# Substitutions in an antibody Fv against NADH dehydrogenase subunit A2

A lone tyrosine, set on a helix rich in charged residues and near a partly hydrophobic strand, distinguished the site on the target, eukaryotic NADH dehydrogenase [ubiquinone] 1 alpha subcomplex subunit 2. None of the binders was made or assayed; all structures and binding effects were predictions.

Target sequence: MAAAVVRGLGSALAKNLREIRIHVCQTSAASKGTRDFVEQHYVDLKRANADFPILVRECSGVEARLWARYDLGKERSVSLDNMSVDQVAQSLHTLVQAKP

Starting Fv: VH: QVQLVQSGAEVKKPGASVKVSCKASGYDSSIFTISWVRQAPGQGIEWMGWITLKSGLTNYAQKVQGRVTMTTDRSTSTAYMDLRSLRSDDTAVYYCARSFRFKRGGGITPSSIQVWGQGTTVTVSS VL: DVVMTQSPLSLPVTLGQPASISCRSSQSLLDSDGDTRLNWFQQRPGQSPRRLIYKVSIRSSGVPDRFSGSGSGTDFTLKISRVEAEDVGFYYCMQNLQEPYTFGGGTKVEIK

Co-folded model of the target and the binder:
Amino acid sequence: MAAAVVRGLGSALAKNLREIRIHVCQTSAASKGTRDFVEQHYVDLKRANADFPILVRECSGVEARLWARYDLGKERSVSLDNMSVDQVAQSLHTLVQAKP
Amino acid sequence: QVQLVQSGAEVKKPGASVKVSCKASGYDSSIFTISWVRQAPGQGIEWMGWITLKSGLTNYAQKVQGRVTMTTDRSTSTAYMDLRSLRSDDTAVYYCARSFRFKRGGGITPSSIQVWGQGTTVTVSS
Amino acid sequence: DVVMTQSPLSLPVTLGQPASISCRSSQSLLDSDGDTRLNWFQQRPGQSPRRLIYKVSIRSSGVPDRFSGSGSGTDFTLKISRVEAEDVGFYYCMQNLQEPYTFGGGTKVEIK
């Protein structure tokens, strides 16, 4: 459940990460799960991580994609295309736990 | 900060104007909007319109069209609602609320009115 | 404009008993993504409204599971499975399918 994943992350985003960016198409079916994730869970994430940058960028035709920036300028990303809300939440959890 | 903080209560005479502020830190993306609603004493809730914090794009409800102007100040992350030519039936509590809006060429723009300001009481009386 | 009609206007309830509020829209609230754009708000005395339910049945964060939403097309229901004293106040449905966004007239929930 995406809600349980988001609750489990709590205030821990800044522990490993310096920034999250979510790229999303405003209209495509492929981005629907990502749009729904933002609508359903952005507020809870931001409340728990008030000083942490969570950037949402919409572009027509863009692949839905989650970017994470770590220490030393290192970045990772994962495609969110055609993912459900639960799969998007799990992808975020995976990036938070990564050690690039 | 996800909380919305509104300006204090106002007492106005008919024919005057009122400007209510709503500080909305953290809403600088194109998908974030501030909606304005009002609630007259003992009455239901009426939507007045929305404004995007980043670009200042607006859409007003027909009932207030011509009397309302919504603006933003990006440097302070503050939205404003200016209602002119006040009448006694404009007496209400005015709320700002955070909404999400995805731009699109013909589809749905979800408006997630999840976070509300504390309200601003505006009283219009002679 | 989409007209939202709530019933009942006043709902006296006994603590611990279920409560049910109806909302009807003048047109379907189904959007092109397959979501139905119907929301429920609670307003406790002296407070700002808060969102309880969106997309018919999805509870907002922090809303107790005794609140549930159901319905389709033009007919929607908010249920409280076991009313508590803190549930006193007004309840509003709202459509966000098309502008102007419109609210139902409200239902006052009060303890008998």
């Amino acid at each position: 459940m995406a809600a349980a994943v988001v609750r489990g992350l709590g205030s821990a985003l800044a522990k490993n990460l310096r920034e999250i960016r979510i790229h999303v198409c405003q209209t495509s079916a492929a981005s629907k799960g990502t749009r729904d994730f933002v609508e359903q869970h952005y507020v809870d994430l931001k409340r728990a991580n008030a000083d942490f940058p969570i950037l949402v960028r919409e572009c027509s035709g863009v692949e839905a994609r989650l970017w994470a920036r770590y220490d030393l300028g290192k970045e990772r990303s994962v495609s969110l295309d055609n993912m459900s809300v639960d799969q998007v939440a799990q992808s975020l959890h995976t990036l938070v736990q990564a050690k690039p | 900060q996800v909380q919305l903080v509104q300006s204090g209560a106002e007492v106005k005479k008919p024919g005057a104007s009122v400007k209510v502020s709503c500080k909305a830190s953290g809403y600088d993306s194109s998908i974030f909007t501030i909606s304005w609603v009002r609630q007259a004493p003992g009455q239901g809730i009426e939507w007045m319109g929305w404004i995007t914090l980043k670009s200042g794009l607006t859409n007003y409800a027909q009932k207030v069209q011509g009397r309302v102007t919504m603006t933003t100040d990006r440097s302070t992350s503050t939205a404003y609602m200016d209602l002119r030519s006040l009448r006694s039936d404009d007496t209400a509590v005015y709320y700002c609320a955070r909404s999400f809006r995805f731009k699109r060429g013909g589809g749905i723009t979800p408006s997630s009115i999840q976070v509300w300001g504390q309200g601003t009481t505006v009283t219009v009386s002679s | 404009d989409v007209v939202m009609t709530q019933s009942p206007l006043s709902l006296p309830v006994t603590l611990g008993q279920p409560a049910s509020i109806s909302c009807r829209s003048s047109q379907s609230l189904l959007d092109s993504d397959g979501d139905t754009r119907l929301n429920w708000f609670q307003q406790r005395p002296g407070q700002s409204p808060r969102r309880l339910i969106y997309k018919v049945s999805i509870r907002s964060s922090g809303v107790p599971d005794r609140f549930s939403g159901s319905g389709s097309g033009t007919d929607f229901t908010l249920k409280i499975s076991r009313v508590e004293a803190e549930d006193v106040g007004f309840y509003y449905c709202m459509q966000n399918l098309q502008e102007p966004y419109t609210f139902g007239g409200g239902t006052k929930v009060e303890i008998k």

Numbering ran sequentially along each chain, without an antibody scheme. Each trial was built on and compared with the template, the best design up to that point.

Trial 1. Heavy-chain R104L left predicted binding about level and was not retained. The CDR-H3 arginine had only grazed target Q26 and T27, and leucine grazed Q26 alone, suggesting that this peripheral charge contributed little.

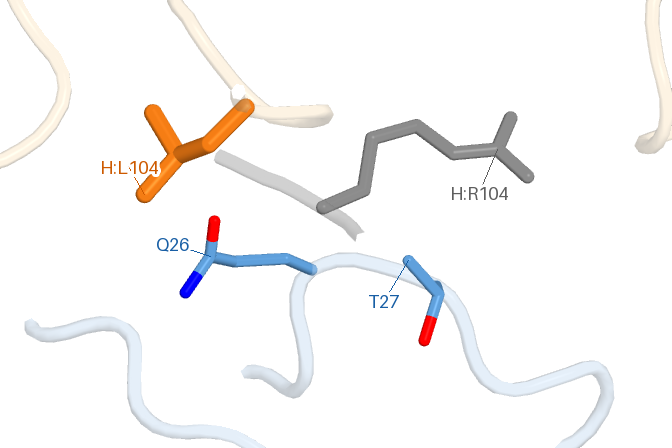
Heavy-chain R104L near target Q26 and T27, with the old side chain gray, the new one orange and target residues blue. These views use one predicted model apiece and draw its polar contacts as dashes; the description keeps to bonds found in a majority of the models.

Trial 2. Heavy-chain K103T/P110M/V115Q ranked about the same, so the template stood. Threonine packed against target Q26 and T27, which lysine had only brushed, while glutamine gave up valine's contact with target V43. Position 110 had no stable contact in either form. The gain and loss may have cancelled.

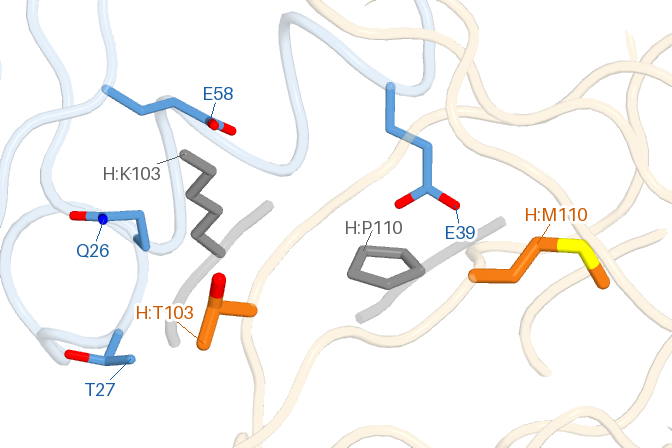
Heavy-chain K103T/P110M with target Q26, T27, E39 and E58.

Trial 3. Heavy-chain R98T/F102R/S111T was predicted to boost binding and became the template. At CDR-H3 position 102, phenylalanine had rested on target R35 and V38. Arginine instead hydrogen-bonded to the R35 backbone and formed a salt bridge with target E58, plausibly outweighing its closeness to the positive charge of R35. Heavy-chain T111 gained packing on target E39, whereas T98 lost arginine's faint contact with target V43. Elsewhere, heavy-chain I31 exchanged target E58 for Y42. No single substitution could be credited from this trial.

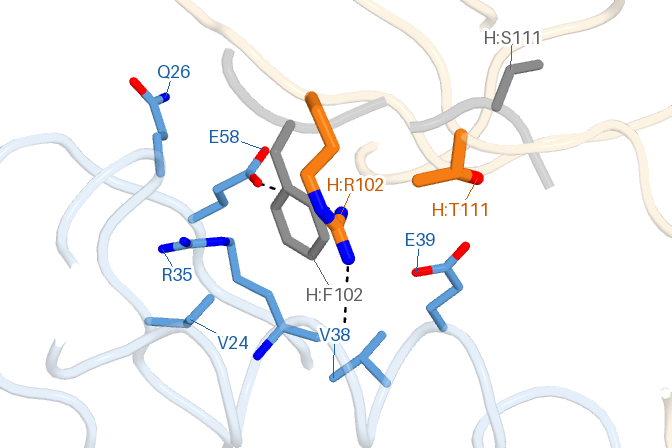
Heavy-chain F102R/S111T with target R35, V38, E39 and E58.

Trial 4. With heavy-chain V115W and light-chain Y54L, computed binding went down, and both were discarded. Tryptophan packed against target R47, which valine had only skimmed, but leucine kept just E39 of the framework tyrosine's two target partners, E39 and Q40. Heavy-chain F100 also lost target Y42. These losses may have outweighed the gains, which included a salt bridge from light-chain R37 to target E39.

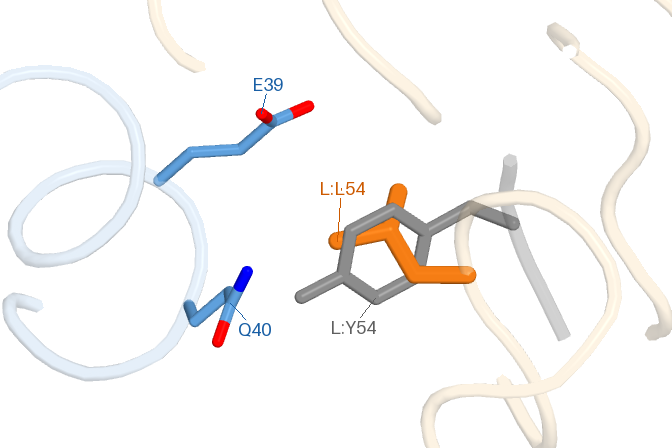
Light-chain Y54L beside target E39 and Q40.

Trial 5. Heavy-chain R102I was inferior by the score, so arginine stayed. Isoleucine lay against target R35 but could supply neither the hydrogen bond to its backbone nor the salt bridge to target E58. Light-chain R37 again paired with target E39, without making up the difference. This isolated substitution suggested that the pocket favored arginine's polar contacts over hydrophobic packing alone.

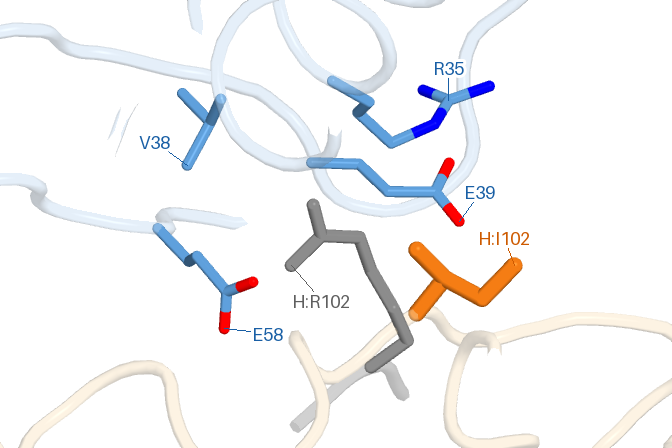
Heavy-chain R102I among target R35, V38, E39 and E58.

Trial 6. Heavy-chain D28V/Q114E with light-chain D35G ranked far worse and was dropped. In the template, heavy-chain D28 had brushed target Y42 and the strand from I54 to V56, heavy-chain Q114 had packed on target V43, and light-chain D35 had formed a salt bridge with target K32. The variant could not be placed reliably on the target, so its contacts offered no explanation.

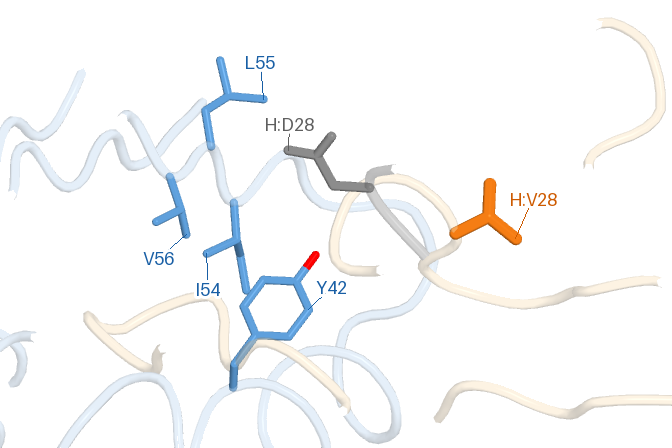
Heavy-chain D28V, laid onto the earlier design's pose, with target Y42, I54, L55 and V56.

Trial 7. Predicted binding was stronger with heavy-chain Y27L/I113P, which was carried forward. In CDR-H1, leucine lightly touched target Y42, where tyrosine had made no lasting contact. Neither residue at position 113 engaged the target. Proline may have restrained CDR-H3, but the contacts did not account for the gain.

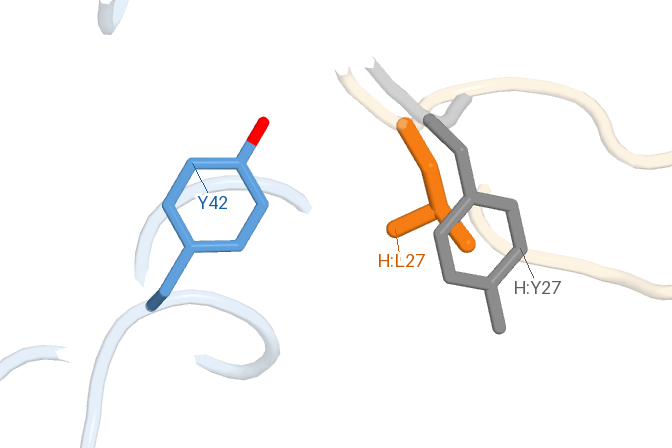
Heavy-chain Y27L near target Y42.

Trial 8. Heavy-chain G26Y/I31V left computed binding essentially unchanged and was set aside. Tyrosine reached target A50, replacing glycine's marginal contact with target K46. Valine, one carbon smaller than isoleucine, kept target V56 but lost Y42, so one packing contact may simply have replaced another.

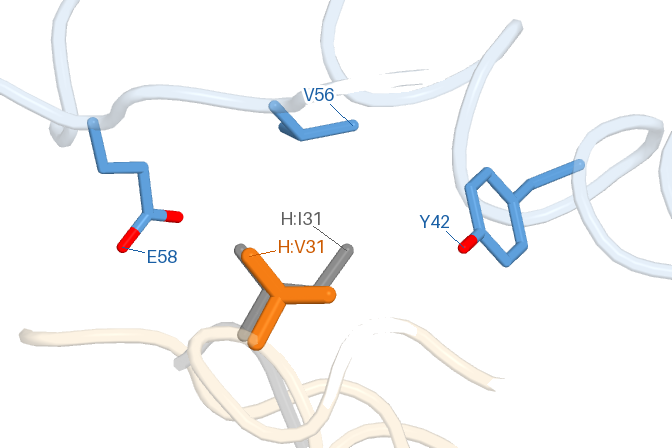
Heavy-chain I31V with target Y42, V56 and E58.

Trial 9. Heavy-chain R101L was predicted to diminish binding and was rejected. Arginine had formed a salt bridge with target E58, which the neutral leucine scarcely reached. The bridge between light-chain D33 and target R35 disappeared as well. Charge pairing therefore appeared to matter at this position, as at its neighbor.

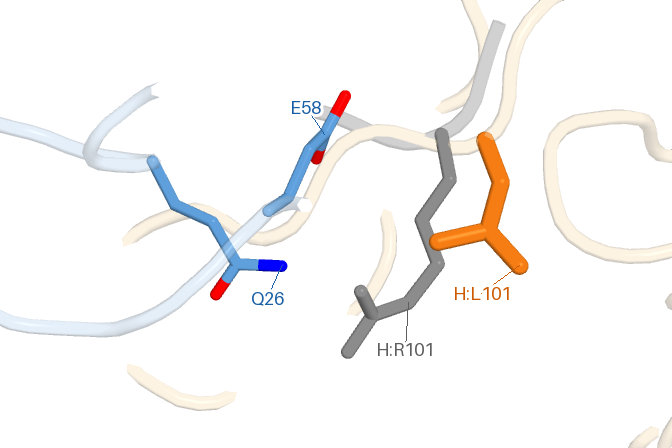
Heavy-chain R101L with target Q26 and E58.

Trial 10. Computed binding went down sharply with heavy-chain F100N/S112T, and the template was kept. Phenylalanine had covered target V38, E39 and Y42, whereas the small, polar asparagine only grazed the first two. Threonine lost serine's faint contact with target E39. Lost hydrophobic packing at position 100 was the likelier cause, although the substitutions were not separated.

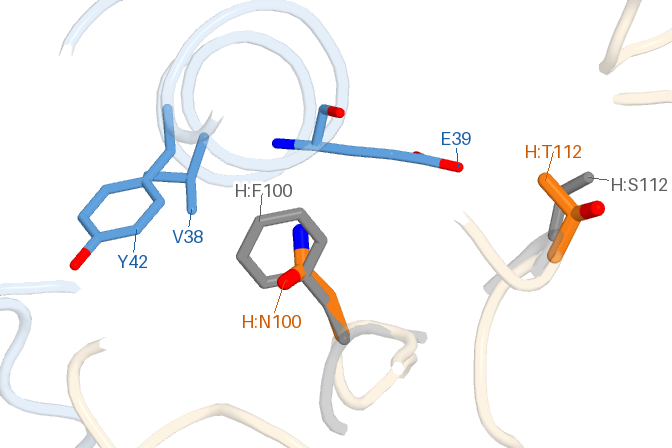
Heavy-chain F100N/S112T against target V38, E39 and Y42.

Trial 11. Heavy-chain G26Y/F100M roughly tied with the template and did not replace it. Tyrosine again met target A50, and methionine preserved phenylalanine's packing on target V38, E39 and Y42. A sizeable nonpolar side chain thus seemed adequate without a ring, unless the added tyrosine masked a cost.

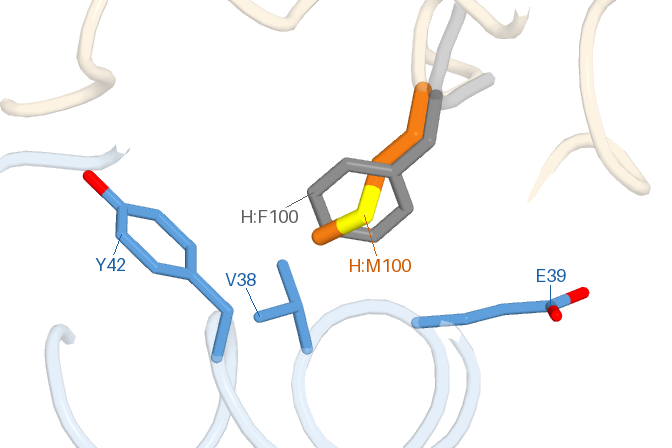
Heavy-chain F100M against target V38, E39 and Y42.

Trial 12. Light-chain Y54F/S61H was about equal by the score and was not adopted. Phenylalanine lay on target E39 and Q40 as tyrosine had, suggesting that the hydroxyl was dispensable. Histidine replaced serine's hydrogen bond to target D44 with packing on the same residue.

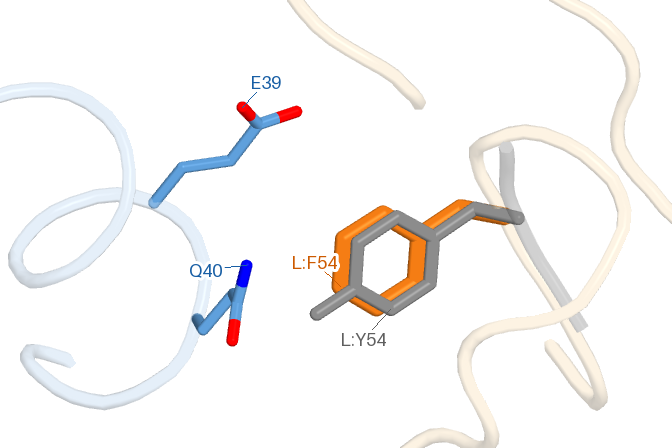
Light-chain Y54F beside target E39 and Q40.

Trial 13. Heavy-chain F32L ranked better and became the template. Phenylalanine had packed on target Y42, while leucine made no persistent target contact. However, heavy-chain L27 now settled against target Y42 and K46, and heavy-chain R102 regained its salt bridge to target E58, which had evidently lapsed. The smaller side chain probably helped indirectly, by letting other residues fit more closely.

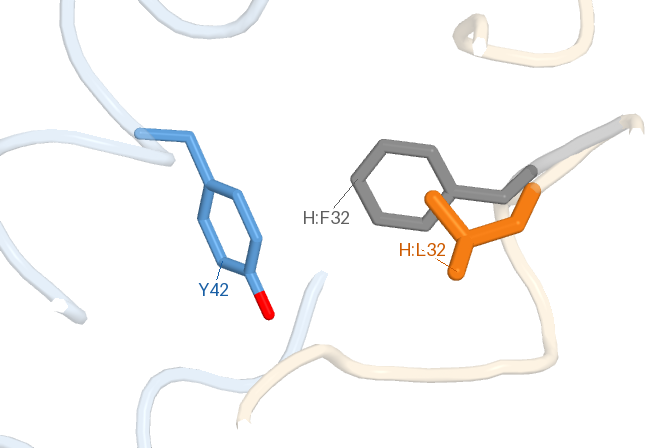
Heavy-chain F32L near target Y42.

Trial 14. Predicted binding was far weaker for heavy-chain L27S/F100Y with light-chain D33V, and none was kept. The pose shifted. Serine gave up leucine's packing on target Y42 and K46 for backbone hydrogen bonds with target A50 and D51. Tyrosine held target V38 but left E39 and Y42 for V56 and E58, hydrogen-bonding to the latter. Valine lost aspartate's packing on target K32 and its salt bridge with target R35. The new hydrogen bonds apparently could not repay these combined losses.

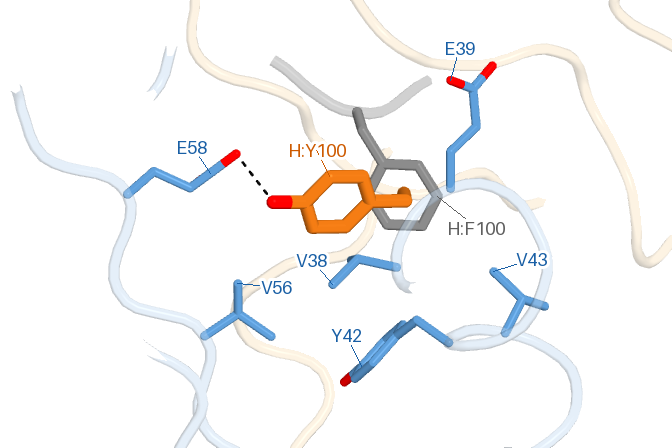
Heavy-chain F100Y with target V38, E39, Y42, V56 and E58.

Trial 15. Heavy-chain K103R made no clear difference to predicted binding, and lysine remained. Both long, basic side chains packed against target Q26, and arginine found no additional partner.

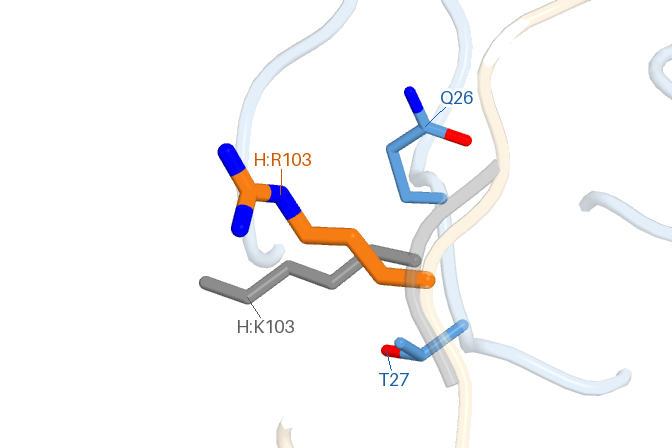
Heavy-chain K103R near target Q26 and T27.

Trial 16. Heavy-chain I31W with light-chain K55N was far inferior by the score and was discarded. Tryptophan kept target V56 and spread over V24, V38 and E58, but lost Y42. Asparagine forfeited lysine's salt bridges to target D36 and E39. Heavy-chain R102 turned to those two acids, abandoning target E58 and the R35 backbone. Crowding near the strand, the missing charge, or both could have been responsible.

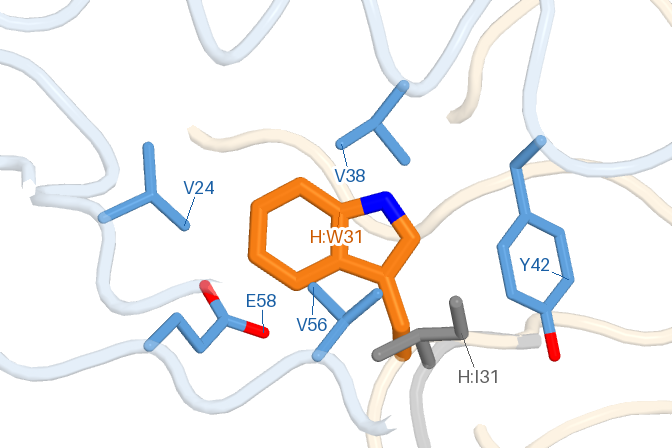
Heavy-chain I31W with target V24, V38, Y42, V56 and E58.

Trial 17. Computed binding held about steady with light-chain K55R/I58V, leaving the template in place. Arginine kept the salt bridges to target D36 and E39, consistent with either basic residue suiting this acidic pair. Valine lost a slight contact with target Q40, and light-chain D33 no longer packed on target K32.

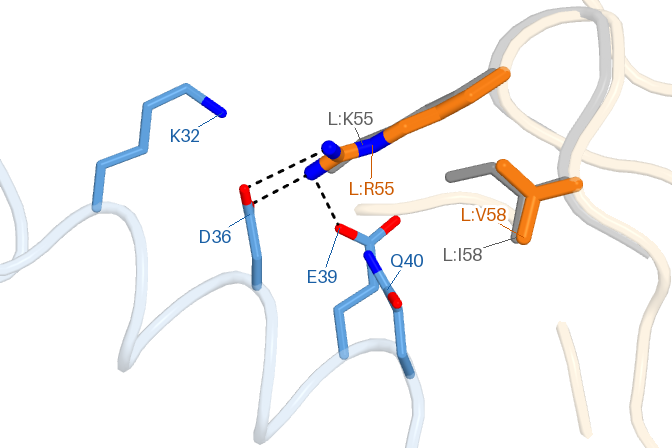
Light-chain K55R/I58V with target K32, D36, E39 and Q40.

The best design overall came from trial 13. It carried heavy-chain Y27L/F32L/R98T/F102R/S111T/I113P with the original light chain, ranked far better than the start, and had a confidently predicted interface.

Final Fv: VH: QVQLVQSGAEVKKPGASVKVSCKASGLDSSILTISWVRQAPGQGIEWMGWITLKSGLTNYAQKVQGRVTMTTDRSTSTAYMDLRSLRSDDTAVYYCATSFRRKRGGGITPTSPQVWGQGTTVTVSS VL: DVVMTQSPLSLPVTLGQPASISCRSSQSLLDSDGDTRLNWFQQRPGQSPRRLIYKVSIRSSGVPDRFSGSGSGTDFTLKISRVEAEDVGFYYCMQNLQEPYTFGGGTKVEIK

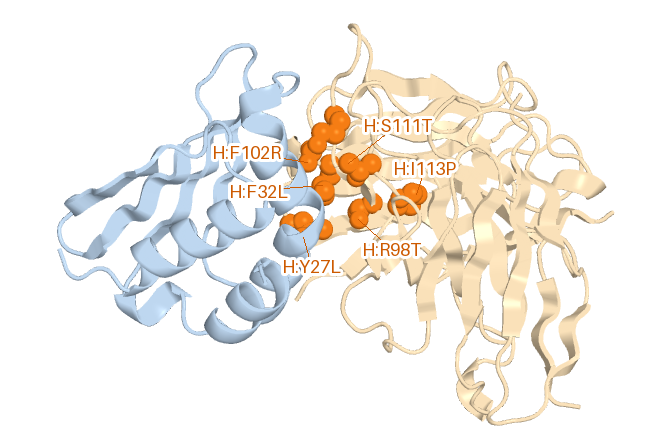
The final complex, with the target pale blue, the binder pale orange and side chains that differ from the start as orange spheres.

Taken together, the predictions favored nonpolar packing around target Y42. Heavy-chain position 100 suited phenylalanine, with methionine apparently tolerated, while heavy-chain L27 and I31 added aliphatic contacts. At heavy-chain position 32, leucine was preferred to phenylalanine despite touching the target less.

Around that patch, the predictions favored complementary charges: arginine at heavy-chain 101 and 102 for target E58, and lysine or arginine at light-chain 55 for target D36 and E39. Combined substitutions gave less direct support for aspartates at light-chain 33 and 35, facing target R35 and K32, and for an aromatic ring at light-chain 54. The clearest change to avoid was an aliphatic replacement of either arginine facing target E58. Asparagine or tyrosine at heavy-chain 100 and tryptophan at heavy-chain 31 were also suspect, although each was tried only alongside other substitutions.